The target is a cupin type-2 domain-containing protein.

Target sequence: MEYEVVDTDSVAEIEMAGIDQFPAGHKQLTAALGLDETHVNVWRYESGDSTAFHAHREQEEVFYVLEGEFEVTLGDPEDPETRRIGPGSAYAAGPEVGHGHEYLGDDEGLVLAIGAPPVDDTFRDPETL

Starting minibinder sequence: GTNYYVKFGDYIVEIDEEAIEILEEISDMDFEEILEVVEELEEEGKDNYFIIAVLLLAYFFMAENGNVGSEEVREFEDLIEELIEEEKDR

The two are predicted to dock like this:
Amino acid sequence: MEYEVVDTDSVAEIEMAGIDQFPAGHKQLTAALGLDETHVNVWRYESGDSTAFHAHREQEEVFYVLEGEFEVTLGDPEDPETRRIGPGSAYAAGPEVGHGHEYLGDDEGLVLAIGAPPVDDTFRDPETL
Amino acid sequence: GTNYYVKFGDYIVEIDEEAIEILEEISDMDFEEILEVVEELEEEGKDNYFIIAVLLLAYFFMAENGNVGSEEVREFEDLIEELIEEEKDR
């Protein structure tokens, strides 16, 4: 793609209800913008929701908090660091670095997630990390 | 009991425990392998609502893991929209 502009209000959200402890929904900006080198999503969280602790083999990820307060868990699963962050703060995790975050509020949390390169391996077991 | 559903645009699809159990199996699959699962579900007589639910769950979790590029995301969206359109024509 040469260039693209999208209003996130025009992007359909996929939502999941009745299942706690992962994101309430997200919008896929990767496809909406036609991205080939980066992966971009906006994730939405409600009370008790989280992005589970995980890692990627090759992908670097950045998360930018748009709305709400989050507790971030980083590093070694046996001895992780935790940090509390809010709107305007970001964190990044390189390849093989464990990371996750939990929404601490009772209203709505929003996180912009960016990953690069897009991992082309469509088969991956998070538990083998 | 717990009631699960997935909403995509204007479509709301109920998800039962069987669809969730299949998700654990398909979370490690690529797009072509998921299409084979969909074909098997069709041969078992599963209706389009169940198949749409499985595809939406696969789409949700593959995007969460960051394992897909824009082409694969678009192919999922196209297949889901096609199946939804078939149900609207019934």

All structures and binding changes described here are computed, not measured.

## Mutant 1

F to V at position 60, E to M at 64, G to N at 69 and V to A at 73, when placed in the starting binder, favorably shift predicted binding. In helix 3, V60 keeps most of the phenylalanine's partners but trades target P23 and G25 for F22. M64 retains target W43 and adds F22, aromatic neighbors that plausibly suit methionine better than glutamate. Loop residue N69 remains peripheral, and A73 in helix 4 keeps target A31 but loses Q28. No replacement can be credited alone, and the set becomes the current lead.

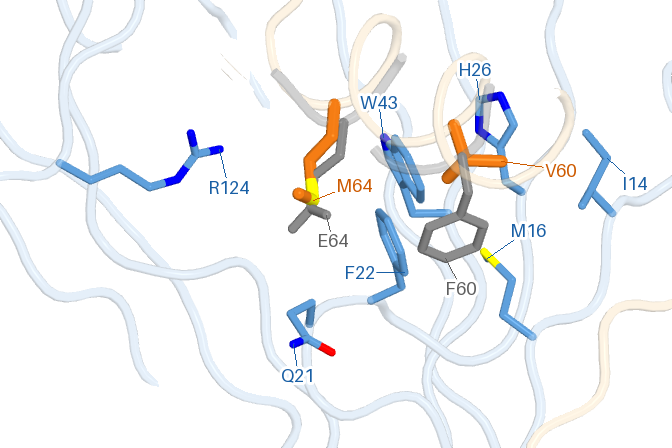
F to V at 60 and E to M at 64 (old side chains gray, new orange) near target M16, F22 and W43 (blue). Only one of the repeated predictions is pictured each time, with dashes for its possible hydrogen bonds; the text follows the consensus of the predictions, so the two can differ.

## Mutant 2

The variant with F to S at position 8 should bind less tightly than the current lead. In strand 1, F8 rests against target A12 and I14, whereas serine only grazes E13 and I14. Lost hydrophobic cover is the likely cause, and phenylalanine stays.

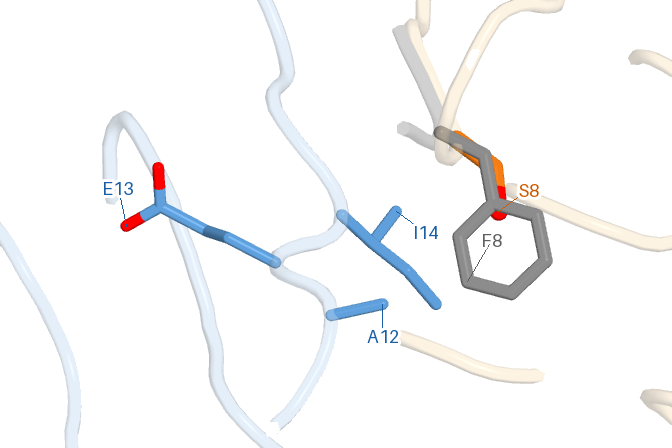
F to S at 8 beside target A12, E13 and I14.

## Mutant 3

With V to L at position 60 and N to Q at 65, the binder is predicted to hold the target far less firmly. V60 sits among target I14, M16, F22, H26 and W43, while N65, at the end of helix 3, hydrogen-bonds to target T122 and R124. Either longer side chain might fit poorly, but the mutant cannot be placed reliably enough to tell. Neither is kept.

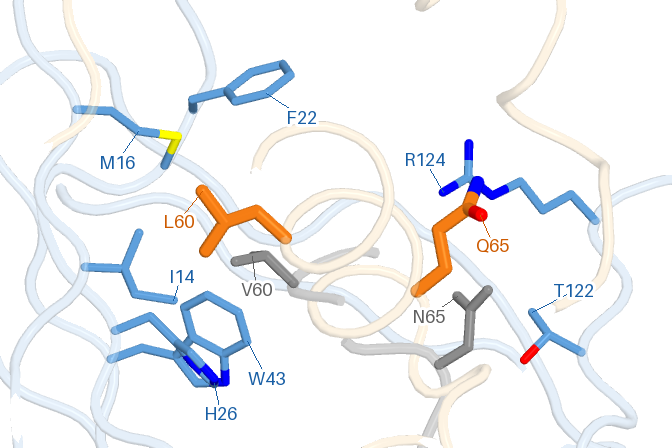
V to L at 60 and N to Q at 65, with target F22, W43, T122 and R124.

## Mutant 4

The predicted result of N to D at position 65 is a loss in binding. Aspartate preserves the contacts with target T122 and turns the hydrogen bond to R124 into a salt bridge, while binder L23 loses target F22. The ion pair may not repay the cost of desolvating a carboxylate. Asparagine stays.

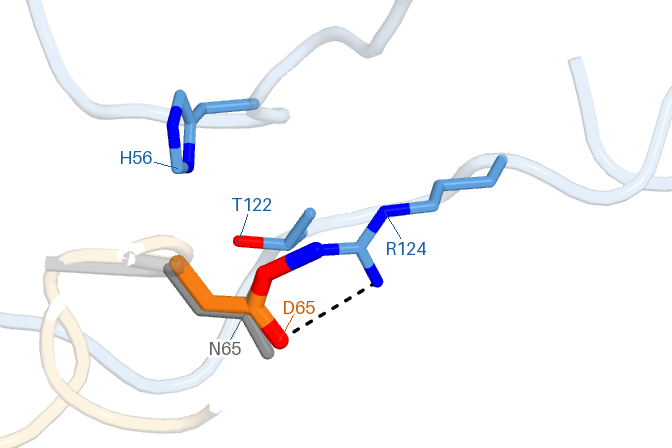
N to D at 65 near target H56, T122 and R124.

## Mutant 5

Following M to R at position 29, Y to Q at 59, A to T at 63 and S to R at 70, predicted binding is greatly reduced. In the current lead, M29 and A63 make little contact, Y59 lies against target I14 and Q28, and S70 hydrogen-bonds to target L35 and D36. Removing the ring or crowding position 70 could be responsible, but no dependable complex emerges. The set is dropped.

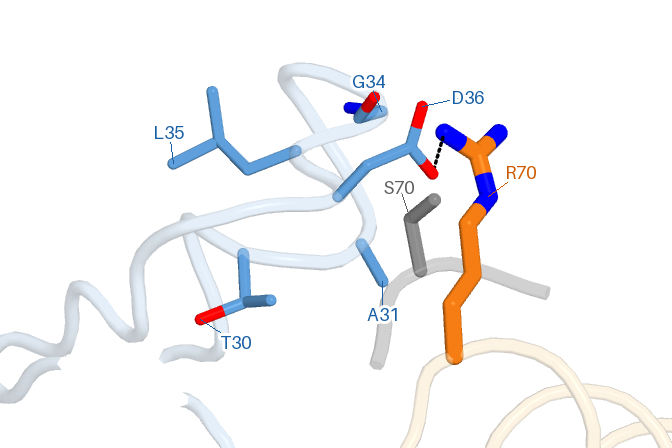
S to R at 70 beside target G34, L35 and D36.

## Mutant 6

Modeled here are F to A at position 8, L to N at 23, L to A at 56 and A to L at 63, which appear to impair binding severely. Binder F8 and L56 previously covered target I14, and L23 met target F22. The mutant strips back these hydrophobic side chains and adds bulk near target H26 and Q28. Either effect could matter, though its bound position is uncertain. Nothing is carried forward.

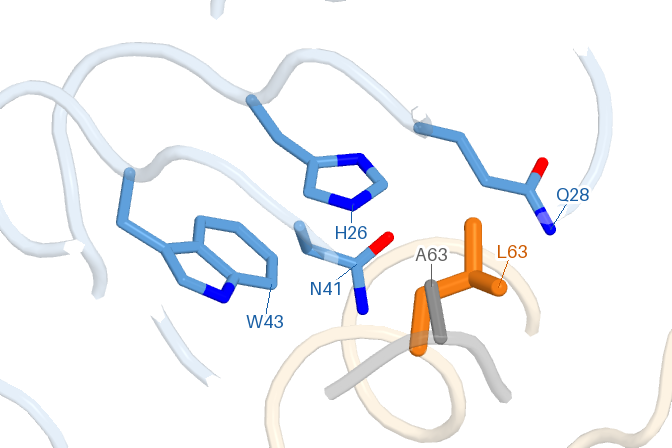
A to L at 63 among target H26, Q28, N41 and W43.

## Mutant 7

Y to F at position 4 and N to P at 65, when placed in the current lead, shift predicted binding very unfavorably. Loop residue Y4 lies on target G18 and I19, and phenylalanine preserves its ring. Proline cannot reproduce the hydrogen bond to target R124 and may distort helix 3, making it the likelier cause, although no reliable complex confirms this. Both are discarded.

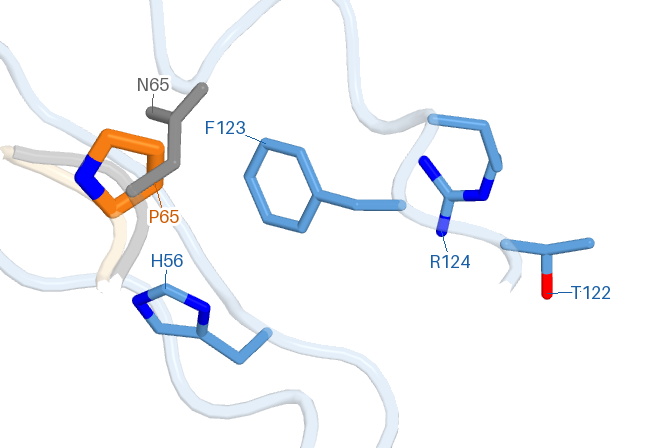
N to P at 65 near target H56, T122 and R124.

## Mutant 8

The variant with Y to K at position 5 should bind about as well as the current lead. In strand 1, Y5 packs against target A17 and pairs with its backbone, whereas lysine only brushes target E15 to A17. The contacts do not explain this tolerance. Tyrosine is retained.

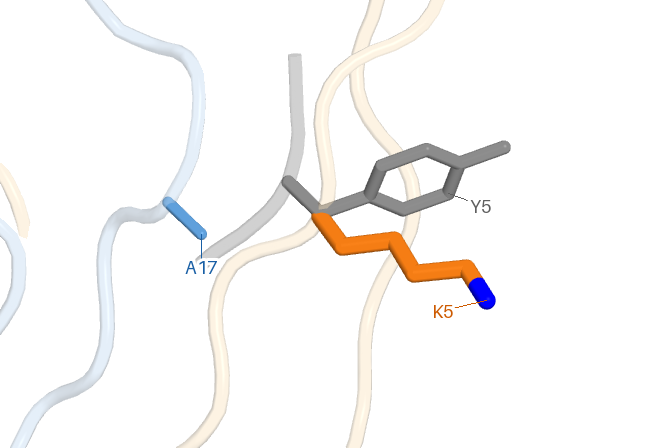
Y to K at 5 beside target A17.

## Mutant 9

With N to A at position 67, the binder is expected to hold the target more firmly. This loop residue gives up contact with target V119 and a hydrogen bond to D120, but still rests on D120. The backbone of binder N65 gains a hydrogen bond to target Q59, suggesting that alanine lets the loop settle better. This mutant becomes the current lead.

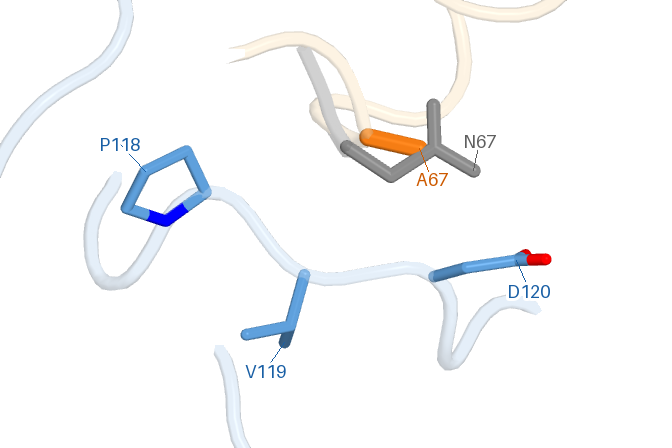
N to A at 67 beside target P118, V119 and D120.

## Mutant 10

The prediction for A to D at position 63 with R to Y at 74 is essentially no change in binding. D63 exchanges packing on target W43 for hydrogen bonds to H26, Q28 and N41. In helix 4, Y74 packs against and hydrogen-bonds to target A31, which arginine hardly reached. These gains may be offset as binder F8 loses target A12 and binder Y59 loses target I14. The pair is not adopted.

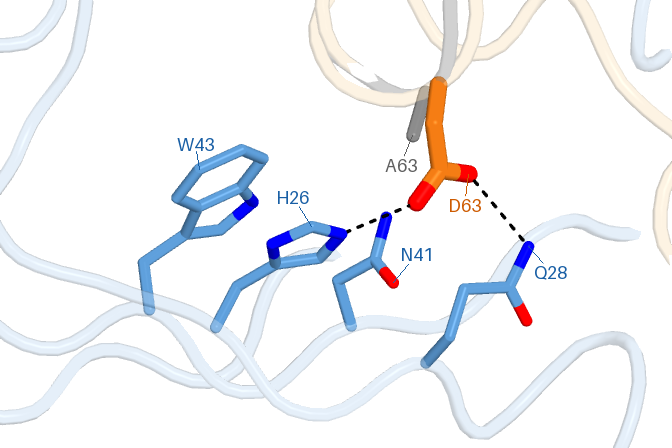
A to D at 63 among target H26, Q28, N41 and W43.

## Mutant 11

Following L to M at position 57 and A to G at 58, predicted binding is enhanced. In helix 3, residue 57 switches from target F22 to M16, while residue 58 has no stable contact in either form. Binder V6 also gains target M16, and binder G9 pairs with the backbone of target E13. Better cover of M16 and longer strand pairing may outweigh some lost packing and the approach of binder D30 to the like-charged target D120. Both replacements are carried forward.

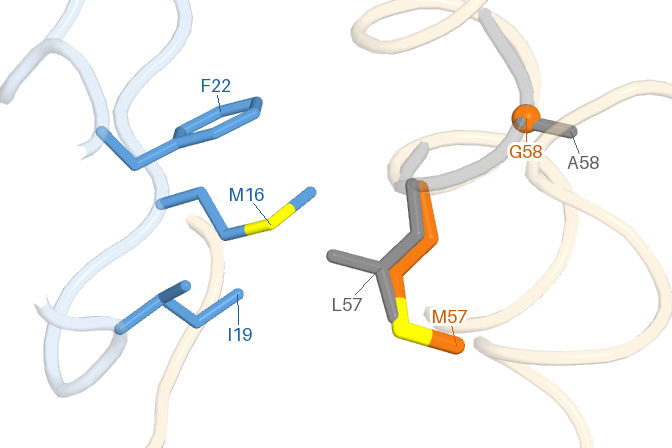
L to M at 57 and A to G at 58, with target M16, I19 and F22.

## Mutant 12

This model combines Y to E at position 5, F to M at 61, A to L at 67 and V to Y at 68, and binding appears greatly impaired. E5 loses the backbone pairing with target A17, and binder K7 loses its salt bridge to target E15, possibly disturbed by the added negative charge. M61 keeps target F22 but not M16. L67 still meets target D120, and Y68 gains a hydrogen bond to target Q28, apparently without compensating. All are dropped.

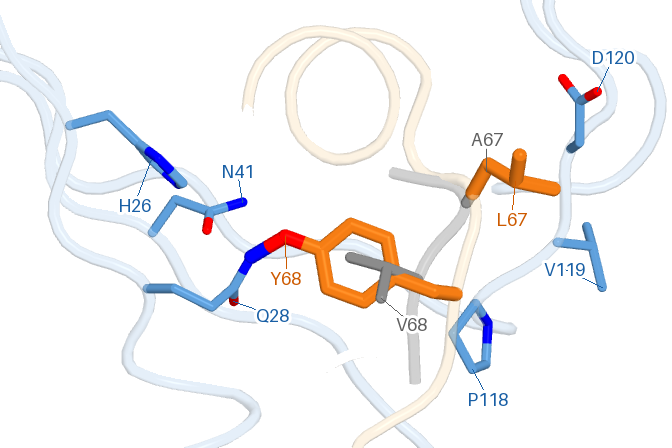
V to Y at 68 and A to L at 67, with target Q28, P118 and D120.

## Mutant 13

F to Y at position 8 and S to Y at 70, introduced into the current lead, shift computed binding favorably. Y8 keeps an aromatic ring on target I14. In helix 4, Y70 forfeits serine's side-chain hydrogen bonds to target L35 and D36, but keeps the backbone bond to L35 and reaches A31. The contacts do not clearly account for the gain, and both replacements are kept.

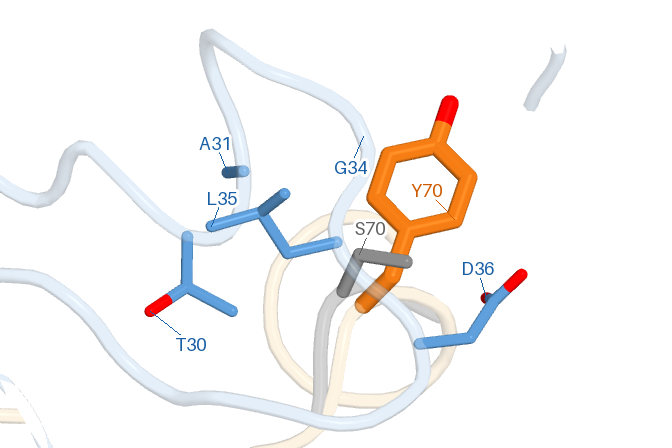
S to Y at 70 near target A31, G34, L35 and D36.

## Mutant 14

The variant with A to M at position 63 and N to K at 65 should bind far less tightly than the current lead. M63 trades target W43 for Q28. K65 forms a salt bridge with target D120 but loses the hydrogen bond to R124, whose positive charge may repel it. The bridge from binder K7 to target E15 also disappears. Neither replacement is retained.

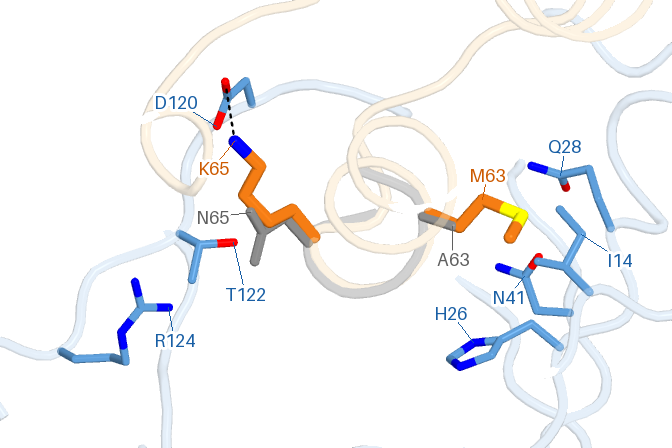
N to K at 65 and A to M at 63, with target Q28, D120 and R124.

## Mutant 15

With N to S at position 3, I to L at 15, A to S at 63 and Y to A at 70, the binder is predicted to grip the target more firmly. Loop positions 3 and 15 make little or no contact before or after. S63 keeps target H26 and W43 and adds a hydrogen bond to Q28, plausibly supplying polarity without crowding. A70 trades packing on target A31 for L35 and preserves the backbone bond. Individual contributions are unresolved, and the set becomes the current lead.

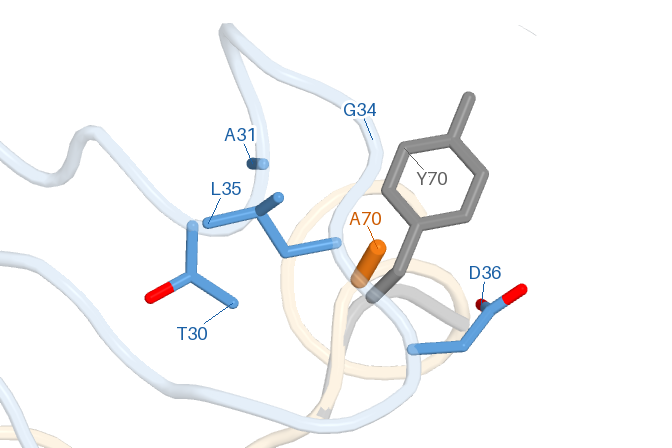
Y to A at 70 near target A31, G34 and L35.

## Mutant 16

For I to L at position 20, the computed result is no appreciable change in binding. Neither side chain at this helix 1 position contacts the target consistently, although binder L23 loses target I19. Isoleucine stays.

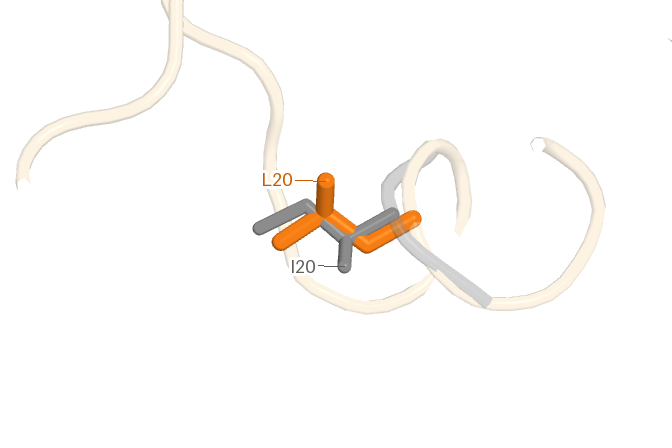
I to L at 20, with no target residue close enough to draw.

## Final design and target preferences

Mutant 15 is the best design overall and is predicted to bind far better than the start.

Final sequence: GTSYYVKYGDYIVELDEEAIEILEEISDMDFEEILEVVEELEEEGKDNYFIIAVLLMGYVFMSMNGAVNAEEAREFEDLIEELIEEEKDR

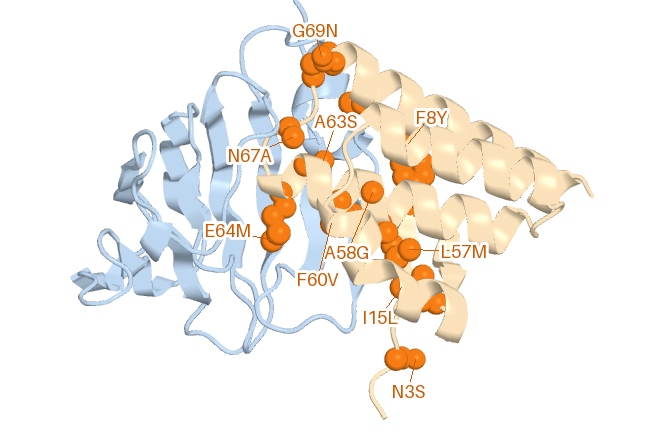
The final complex, with the target pale blue, the binder pale orange and side chains that differ from the start as orange spheres.

The predictions favor backbone pairing of binder residues 5, 7 and 9 with target A17, E15 and E13, supported by the K7 salt bridge and an aromatic residue at 8 over target I14. In helix 3, they favor hydrophobic M57, V60, F61 and M64 against the target's M16, F22 and W43 patch, with Y59 on target I14 and Q28.

Serine or alanine suits binder position 63, where aspartate appears tolerated; threonine, leucine and methionine occur only in much poorer combinations. Position 65 favors neutral asparagine facing target T122 and R124, and position 67 favors alanine over asparagine. Position 70 accepts serine, tyrosine or alanine, each preserving the backbone bond to target L35.

The predictions argue against shrinking the aromatic residue at 8, putting a charge, a longer amide or proline at 65, and assuming that an added hydrogen bond or salt bridge will make up for contacts lost elsewhere.